# Designing a minibinder against a LytR C-terminal domain-containing protein

The target, a LytR C-terminal domain-containing protein from Pseudonocardiaceae: MPLRVYNNSTITGLAARGAADFEAAGWTVTDTGGYNGRIPVSTVYYREGTAEKDAADFLADAFGLRAQPRFDGIEDSSPGVIVILTKDYQGA

The starting design, a two-helix minibinder of 79 residues: SESRERREEIMKEAMELANIIAKFIARKFRKFMRSRRRNGGSKRSRERVARELEKFAKAIRTFFRIFAKVLEELAEALR

The predicted pose of the binder on its target:
């Protein structure tokens, strides 16, 4: 199950650091980049009604993230978990 | 059929996640065994260990919940 990891902050390299943390835990990260939006806390987004919920819940607990269903602003129908990190992310 | 193919995809994804959780459990267990030396009487130290044990227990519960789902899907496929 692929992860896509994005940076919703001004901290340089936050998405790359998060990707490295997740890869060390055994996840495959297929994309990193910036995110233009306003999320209050680092959040893992999953497609409702799919196995992504279990993955998102586990990832959120392991790394101190919030897990939420994908919202309308994420209109990508591609499978996989989307992680959007902001300045609250503590890392490994 | 479409139903069979969908079930095979769900099982593949579930097994991949179970593997990730299993590796996490193994890593946490080894880390716990290495760090046992200083669980002293301090309240802060004991609270940190308790939180790590709770995360460990939750990972174990999640692993078995996913594995149970796999068995349920296999049972349904046999009907």
């Amino acid at each position: 199950m692929p992860l896509r990891v994005y940076n919703n902050s001004t901290i340089t390299g936050l998405a790359a650091r998060g990707a490295a943390d997740f890869e060390a835990a055994g996840w495959t990260v297929t994309d990193t980049g910036g995110y233009n939006g306003r999320i209050p806390v680092s959040t893992v987004y999953y497609r409702e009604g799919t196995a992504e919920k279990d993955a998102a819940d586990f990832l959120a607990d392991a790394f101190g993230l919030r897990a939420q269903p994908r919202f309308d602003g994420i209109e990508d129908s591609s499978p996989g978990v989307i992680v959007i990190l902001t300045k609250d992310y503590q890392g490994a | 059929s479409e139903s069979r193919e969908r079930r095979e995809e769900i099982m593949k994804e579930a097994m991949e996640l179970a593997n990730i959780i299993a590796k996490f459990i193994a890593r946490k267990f080894r880390k716990f065994m290495r760090s046992r030396r200083r669980n002293g009487g301090s309240k802060r130290s004991r609270e940190r260990v308790a939180r790590e044990l709770e995360k460990f227990a939750k990972a174990i519960r999640t692993f078995f919940r996913i594995f149970a789902k796999v068995l349920e899907e296999l049972a349904e496929a046999l009907r």

The site combined nonpolar target side chains, notably W27 and F58, with the acidic D54 and D61. From the binder's first helix, L17 lay against target W27, D54 and A55, I20 against G26 and W27, I21 against F58, and F24 against F58 and A62. From its second helix, K58 and R65 formed salt bridges with target D61 and D54, respectively.

All structures and binding effects here were computed, and none was measured. Each round made replacements in the current lead, the best design up to that point.

1. In terms of predicted binding, S35I+I66V was a step backward from the starting design. Binder S35 had no stable contact with the target, whereas I66, on the second helix, rested against target D54. The variant could not be placed reliably, so its contacts were unknown. Shortening the side chain at the interface seemed the likelier cause.

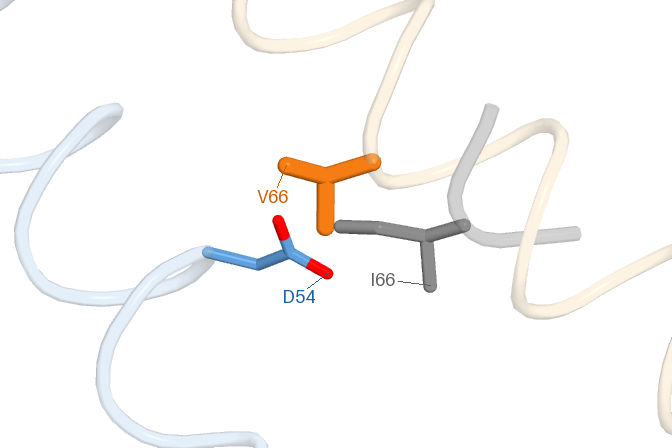
Binder I66V near target D54, with the old side chain in gray, the new one in orange and the target residue in blue. Each close-up shows one of several predicted models, with close polar atoms joined by dashes; the text counts only contacts that most of the models share.

2. The I20S+R27I variant was predicted to engage the target far less strongly than the current lead. Binder I20 had covered target G26 and W27, while R27 only grazed target A24. No dependable model of the complex emerged. A small, polar serine may have been a poor partner for the tryptophan ring, though neither replacement was tested alone.

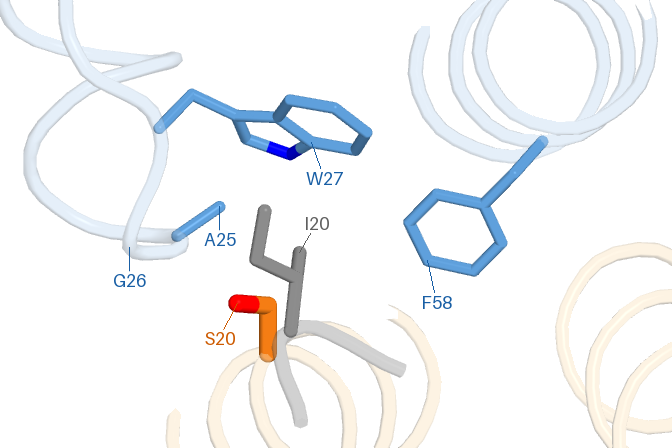
Binder I20S with target A25, G26, W27 and F58.

3. The L17Q+K58Y mutant was expected to bind much less avidly than the current lead. Glutamine put a polar amide where binder L17 had met target W27, D54 and A55, and tyrosine removed the positive charge paired with target D61. Either could have hurt, and the variant's position on the target remained uncertain.

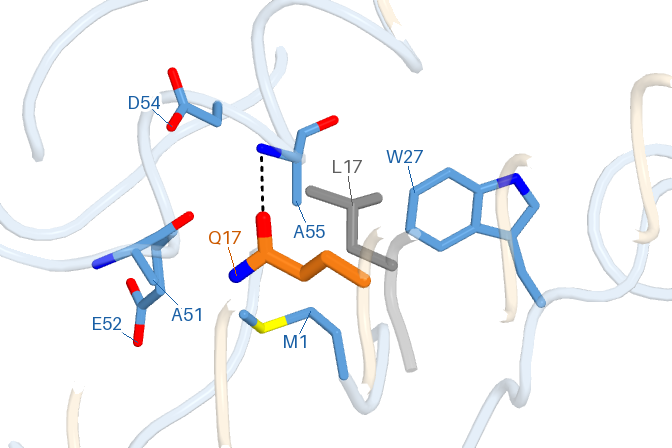
Binder L17Q among target M1, W27, A51, E52, D54 and A55.

4. In the calculations, I21V+F24L appeared to compromise binding severely. Both original binder residues had pressed against target F58, with F24 also reaching A62. The new contacts could not be established, but both replacements were smaller and still nonpolar, suggesting that size and shape mattered here as well as hydrophobicity.

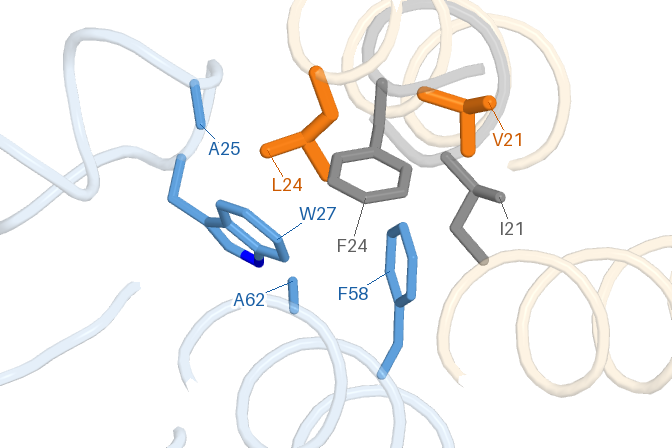
Binder I21V+F24L with target A25, W27, F58 and A62.

5. Grafting I20Q+K58R onto the current lead greatly loosened its predicted grip. Arginine kept the charge that binder K58 had offered target D61, so suspicion fell more on the polar glutamine replacing I20 beside target G26 and W27. That reading fitted round 2, although there was no trustworthy structure to check it against.

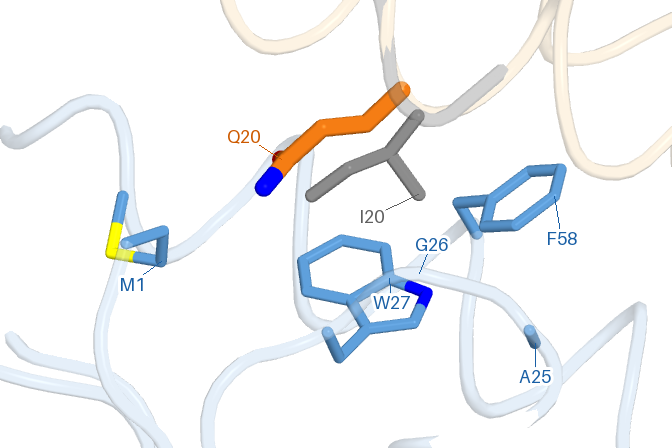
Binder I20Q alongside target M1, A25, G26, W27 and F58.

6. Once F24V+K55T was in the sequence, computed affinity was far lower. Binder K55 had merely brushed target D61, while F24 had sat against target F58 and A62. The binding arrangement was unresolved, but losing the aromatic ring was a plausible cause, as in round 4.

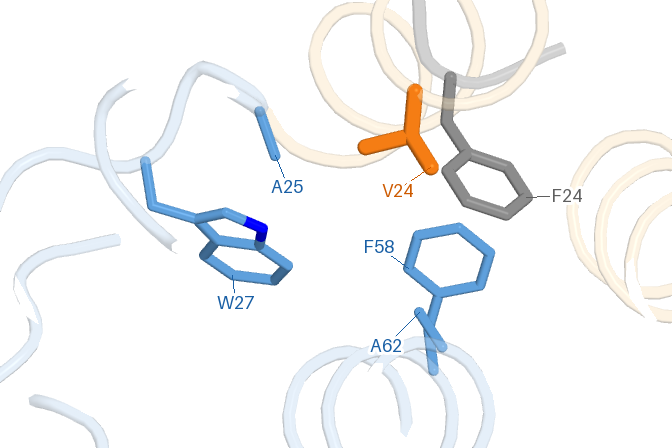
Binder F24V near target A25, W27, F58 and A62.

7. For predicted binding, I21W was a large step backward. This lone replacement put a bulky double ring where the binder's isoleucine had met target F58. The variant found no convincing fit, perhaps because there was too little room for tryptophan between the two proteins.

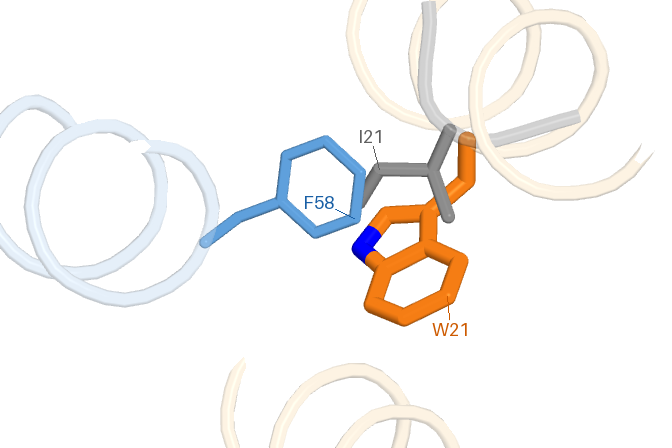
Binder I21W and target F58, with the variant laid onto the earlier design's pose.

8. The L17Q+F24M variant engaged the target far less strongly in the modelling, and its placement was unreliable. Binder L17, a neighbour of target W27 and A55, again became polar, while flexible methionine replaced the ring beside target F58 and A62. With both patches altered, the loss could not be assigned to either.

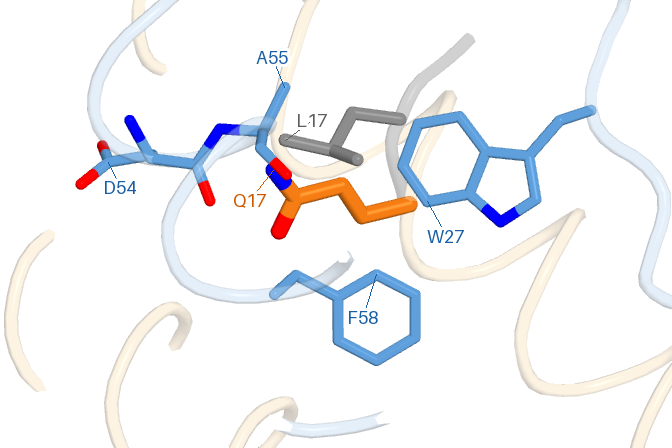
Binder L17Q with target W27, D54, A55 and F58.

9. The L17F+I21V mutant was predicted to bind far less avidly than the current lead. It enlarged the binder side chain facing target W27, D54 and A55 and trimmed the one facing F58. No clear complex resulted. Since both positions stayed hydrophobic, a mismatch in shape was a reasonable guess.

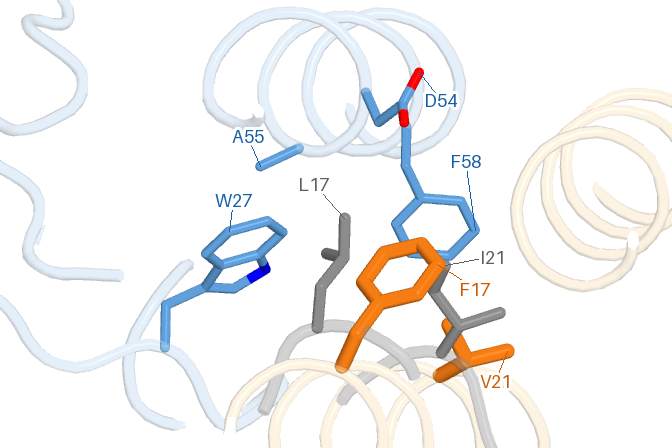
Binder L17F+I21V beside target W27, D54, A55 and F58.

10. According to the prediction, E13D+F24W boosted binding, and the pair was carried forward. Binder E13 had only skimmed target M1 and A51, whereas the shorter D13 settled against M1. Binder W24 kept the contacts with target F58 and A62 and added A25, suggesting that the broader ring covered more nonpolar surface. Either replacement could have driven the gain, which came even though binder I20 lost contact with target G26 and binder K58 lost its salt bridge to target D61.

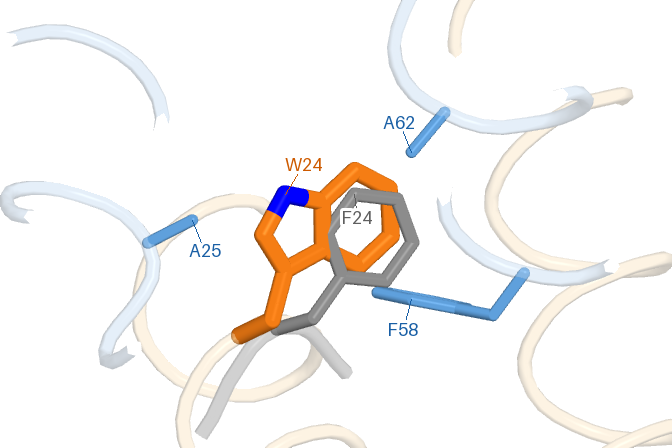
Binder F24W with target A25, F58 and A62.

11. Adding D13L+A59M to the new lead sharply loosened its modelled grip. Binder D13 had lain against target M1, and A59, on the second helix, against target F58. Methionine may have crowded F58, or leucine may have suited the target's chain end less well than aspartate. Without a credible complex, both explanations stayed open.

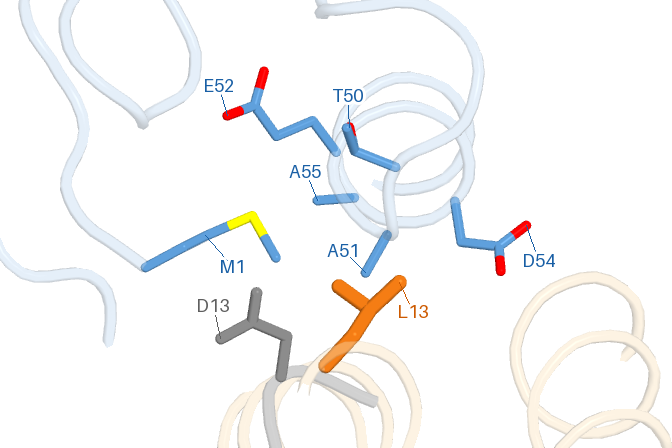
Binder D13L with target M1, T50, A51, E52, D54 and A55, the variant overlaid on the earlier design's pose.

12. With I21Y in place, expected affinity was much lower. The binder's compact isoleucine beside target F58 gave way to a long ring tipped with a hydroxyl, and the variant could not be positioned with confidence. Together with I21W, this suggested that position 21 had little room for an aromatic side chain.

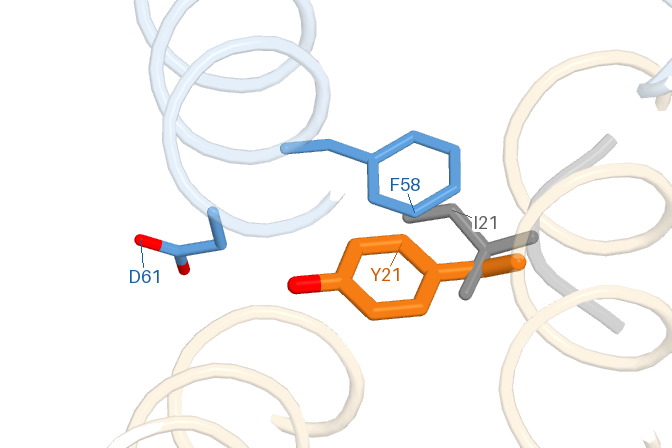
Binder I21Y near target F58 and D61.

13. In terms of computed binding, I21F+R27Q was a step back from the current lead. Binder I21 had contacted target F58, while R27 had leaned on target A25 and hydrogen-bonded to the backbone of A24 and A25. The new contacts were uncertain. Another ring at position 21 fitted the earlier pattern, though the loss of arginine could have contributed.

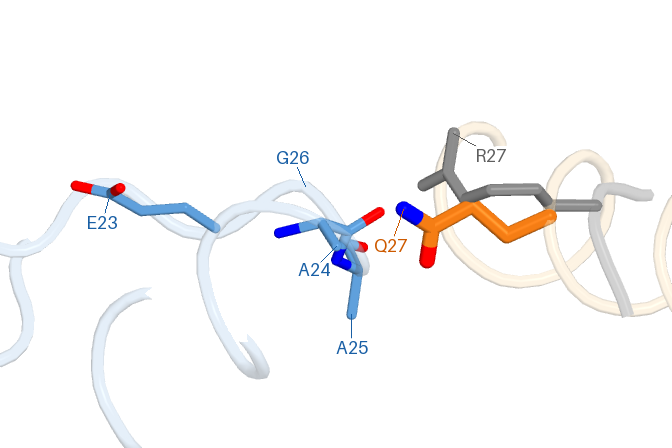
Binder R27Q with target E23, A24, A25 and G26, the variant superimposed on the earlier design's pose.

14. The L17S+R65H variant was modelled as engaging the target less strongly than the current lead. Binder S17 still reached target W27 but lost leucine's contacts with D54 and A55. Binder H65, shorter than arginine and usually uncharged, made only glancing contact with target D54 in place of the salt bridge. Both losses probably mattered, and binder I20 regaining target G26 did not make up the difference.

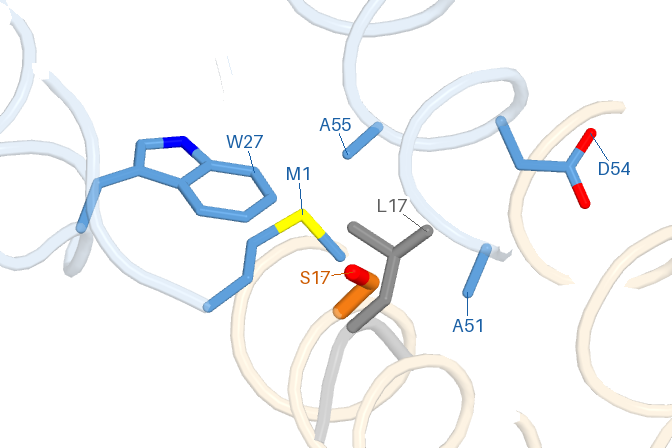
Binder L17S among target M1, W27, A51, D54 and A55.

15. The E16S mutant was expected to bind about as well as the current lead, and was not kept. Binder E16 had hydrogen-bonded to the backbone of target M1, which the shorter serine scarcely reached. Elsewhere, binder I20 regained target G26 and K58 its salt bridge to target D61, while binder W24 lost target A62 and K69 its salt bridge to target D54. The hydrogen bond seemed dispensable, or these shifts offset its loss.

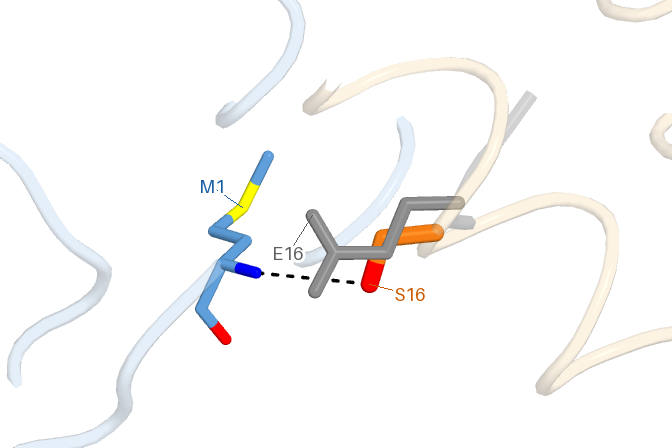
Binder E16S beside target M1.

16. In the calculations, E16A+R27S appeared roughly neutral, leaving the lead unchanged. Neither small side chain held a lasting contact, so the original hydrogen bonds to the backbone of target M1, A24 and A25 disappeared. The shifts seen elsewhere in round 15 recurred, and binder I66 also left target D54. Binder D13 gained a hydrogen bond to the backbone of target M1, possibly standing in for E16.

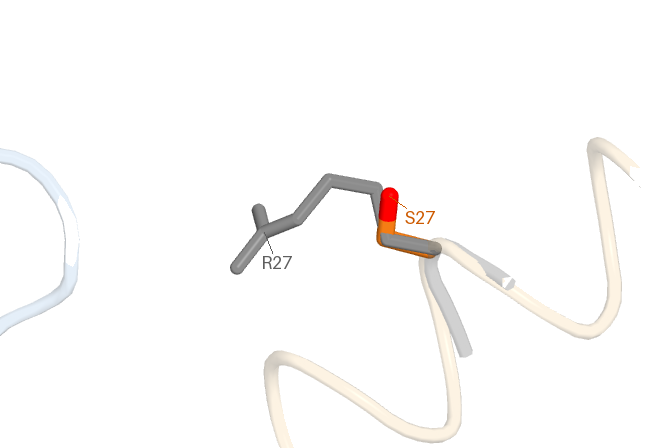
Binder R27S, with the old binder laid onto the new pose and no target residue close enough to be drawn.

17. Grafting W24M onto the current lead drastically weakened its predicted hold. The binder's tryptophan had spanned target A25, F58 and A62, and with methionine no reliable arrangement was found. This round isolated position 24, supporting the idea that a broad, rigid ring suited that surface better than a slender, flexible chain.

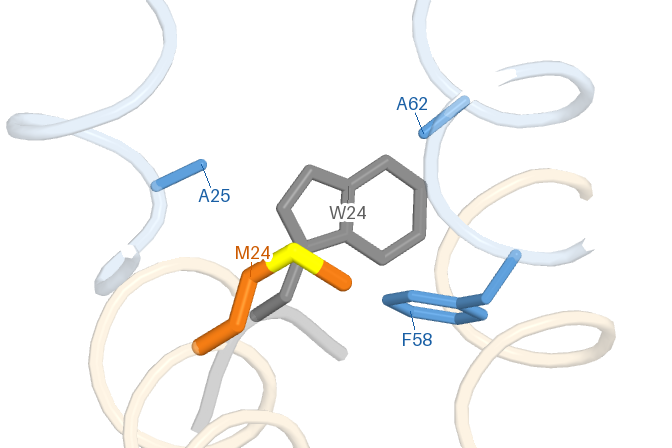
Binder W24M with target A25, F58 and A62.

18. Once R44S+T62H was in the sequence, predicted affinity was higher, and the variant became the current lead. Binder T62 had hardly reached target F58, but H62 lay against target D57, F58 and D61 and hydrogen-bonded to D61. Histidine's polar ring can suit such a mix of aromatic and acidic neighbours. Binder position 44 had no stable target contact before or after, so the contacts pointed to T62H, although it was never tested alone.

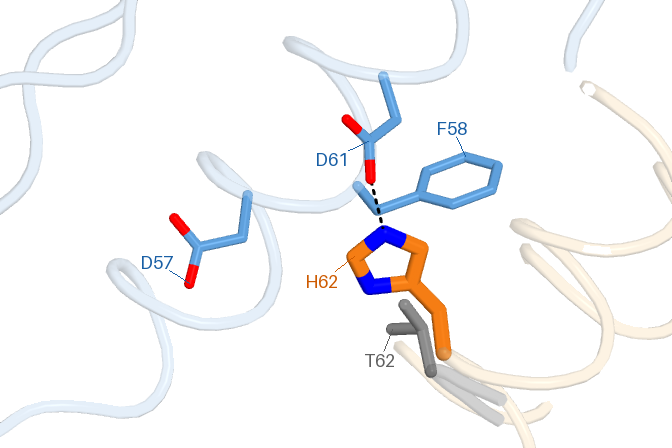
Binder T62H alongside target D57, F58 and D61.

19. In terms of predicted binding, A14L was an improvement over the current lead, and it was kept. Binder A14, on the first helix, had made only marginal contact with target A51. Leucine reached farther and nestled against both A51 and D54, probably filling space that alanine's methyl group had left open.

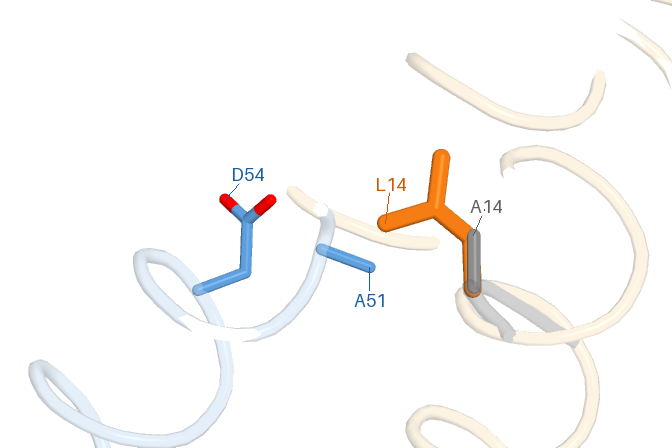
Binder A14L near target A51 and D54.

The best design overall carried E13D+A14L+F24W+R44S+T62H. It was predicted to bind far better than the starting design, and its interface was modelled with confidence.

Its sequence: SESRERREEIMKDLMELANIIAKWIARKFRKFMRSRRRNGGSKSSRERVARELEKFAKAIRHFFRIFAKVLEELAEALR

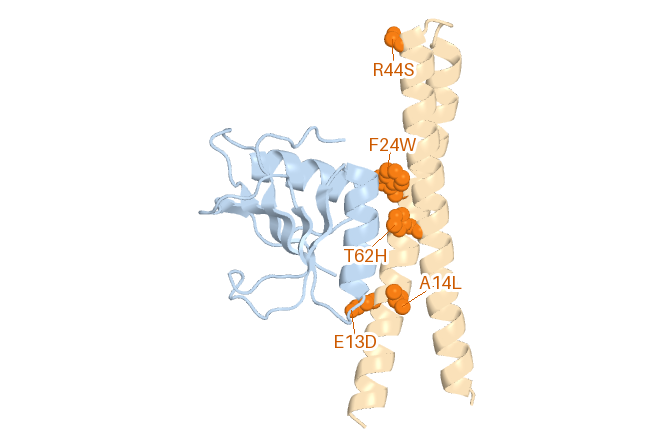
The whole final complex, with the target in pale blue, the binder in pale orange and the side chains that differ from the start as orange spheres.

For this target, the predictions favoured a hydrophobic face on the binder's first helix. The clearest evidence supported leucine at 14 against target A51 and D54, isoleucine at 21 against target F58, and a large aromatic residue, here tryptophan, at 24 across target A25, F58 and A62. Paired replacements also argued for keeping binder L17 and I20 beside target W27.

Around that core, the favoured design placed binder D13 against target M1 and met the target's acids from the second helix, with H62 hydrogen-bonding to target D61 and the positive R65 and K69 pairing with target D54. Binder E16 and R27 tolerated small side chains despite their hydrogen bonds. The changes to avoid, according to the predictions, were aromatic rings at 21, loss of the ring at 24 and, less certainly, polar side chains at 17 or 20.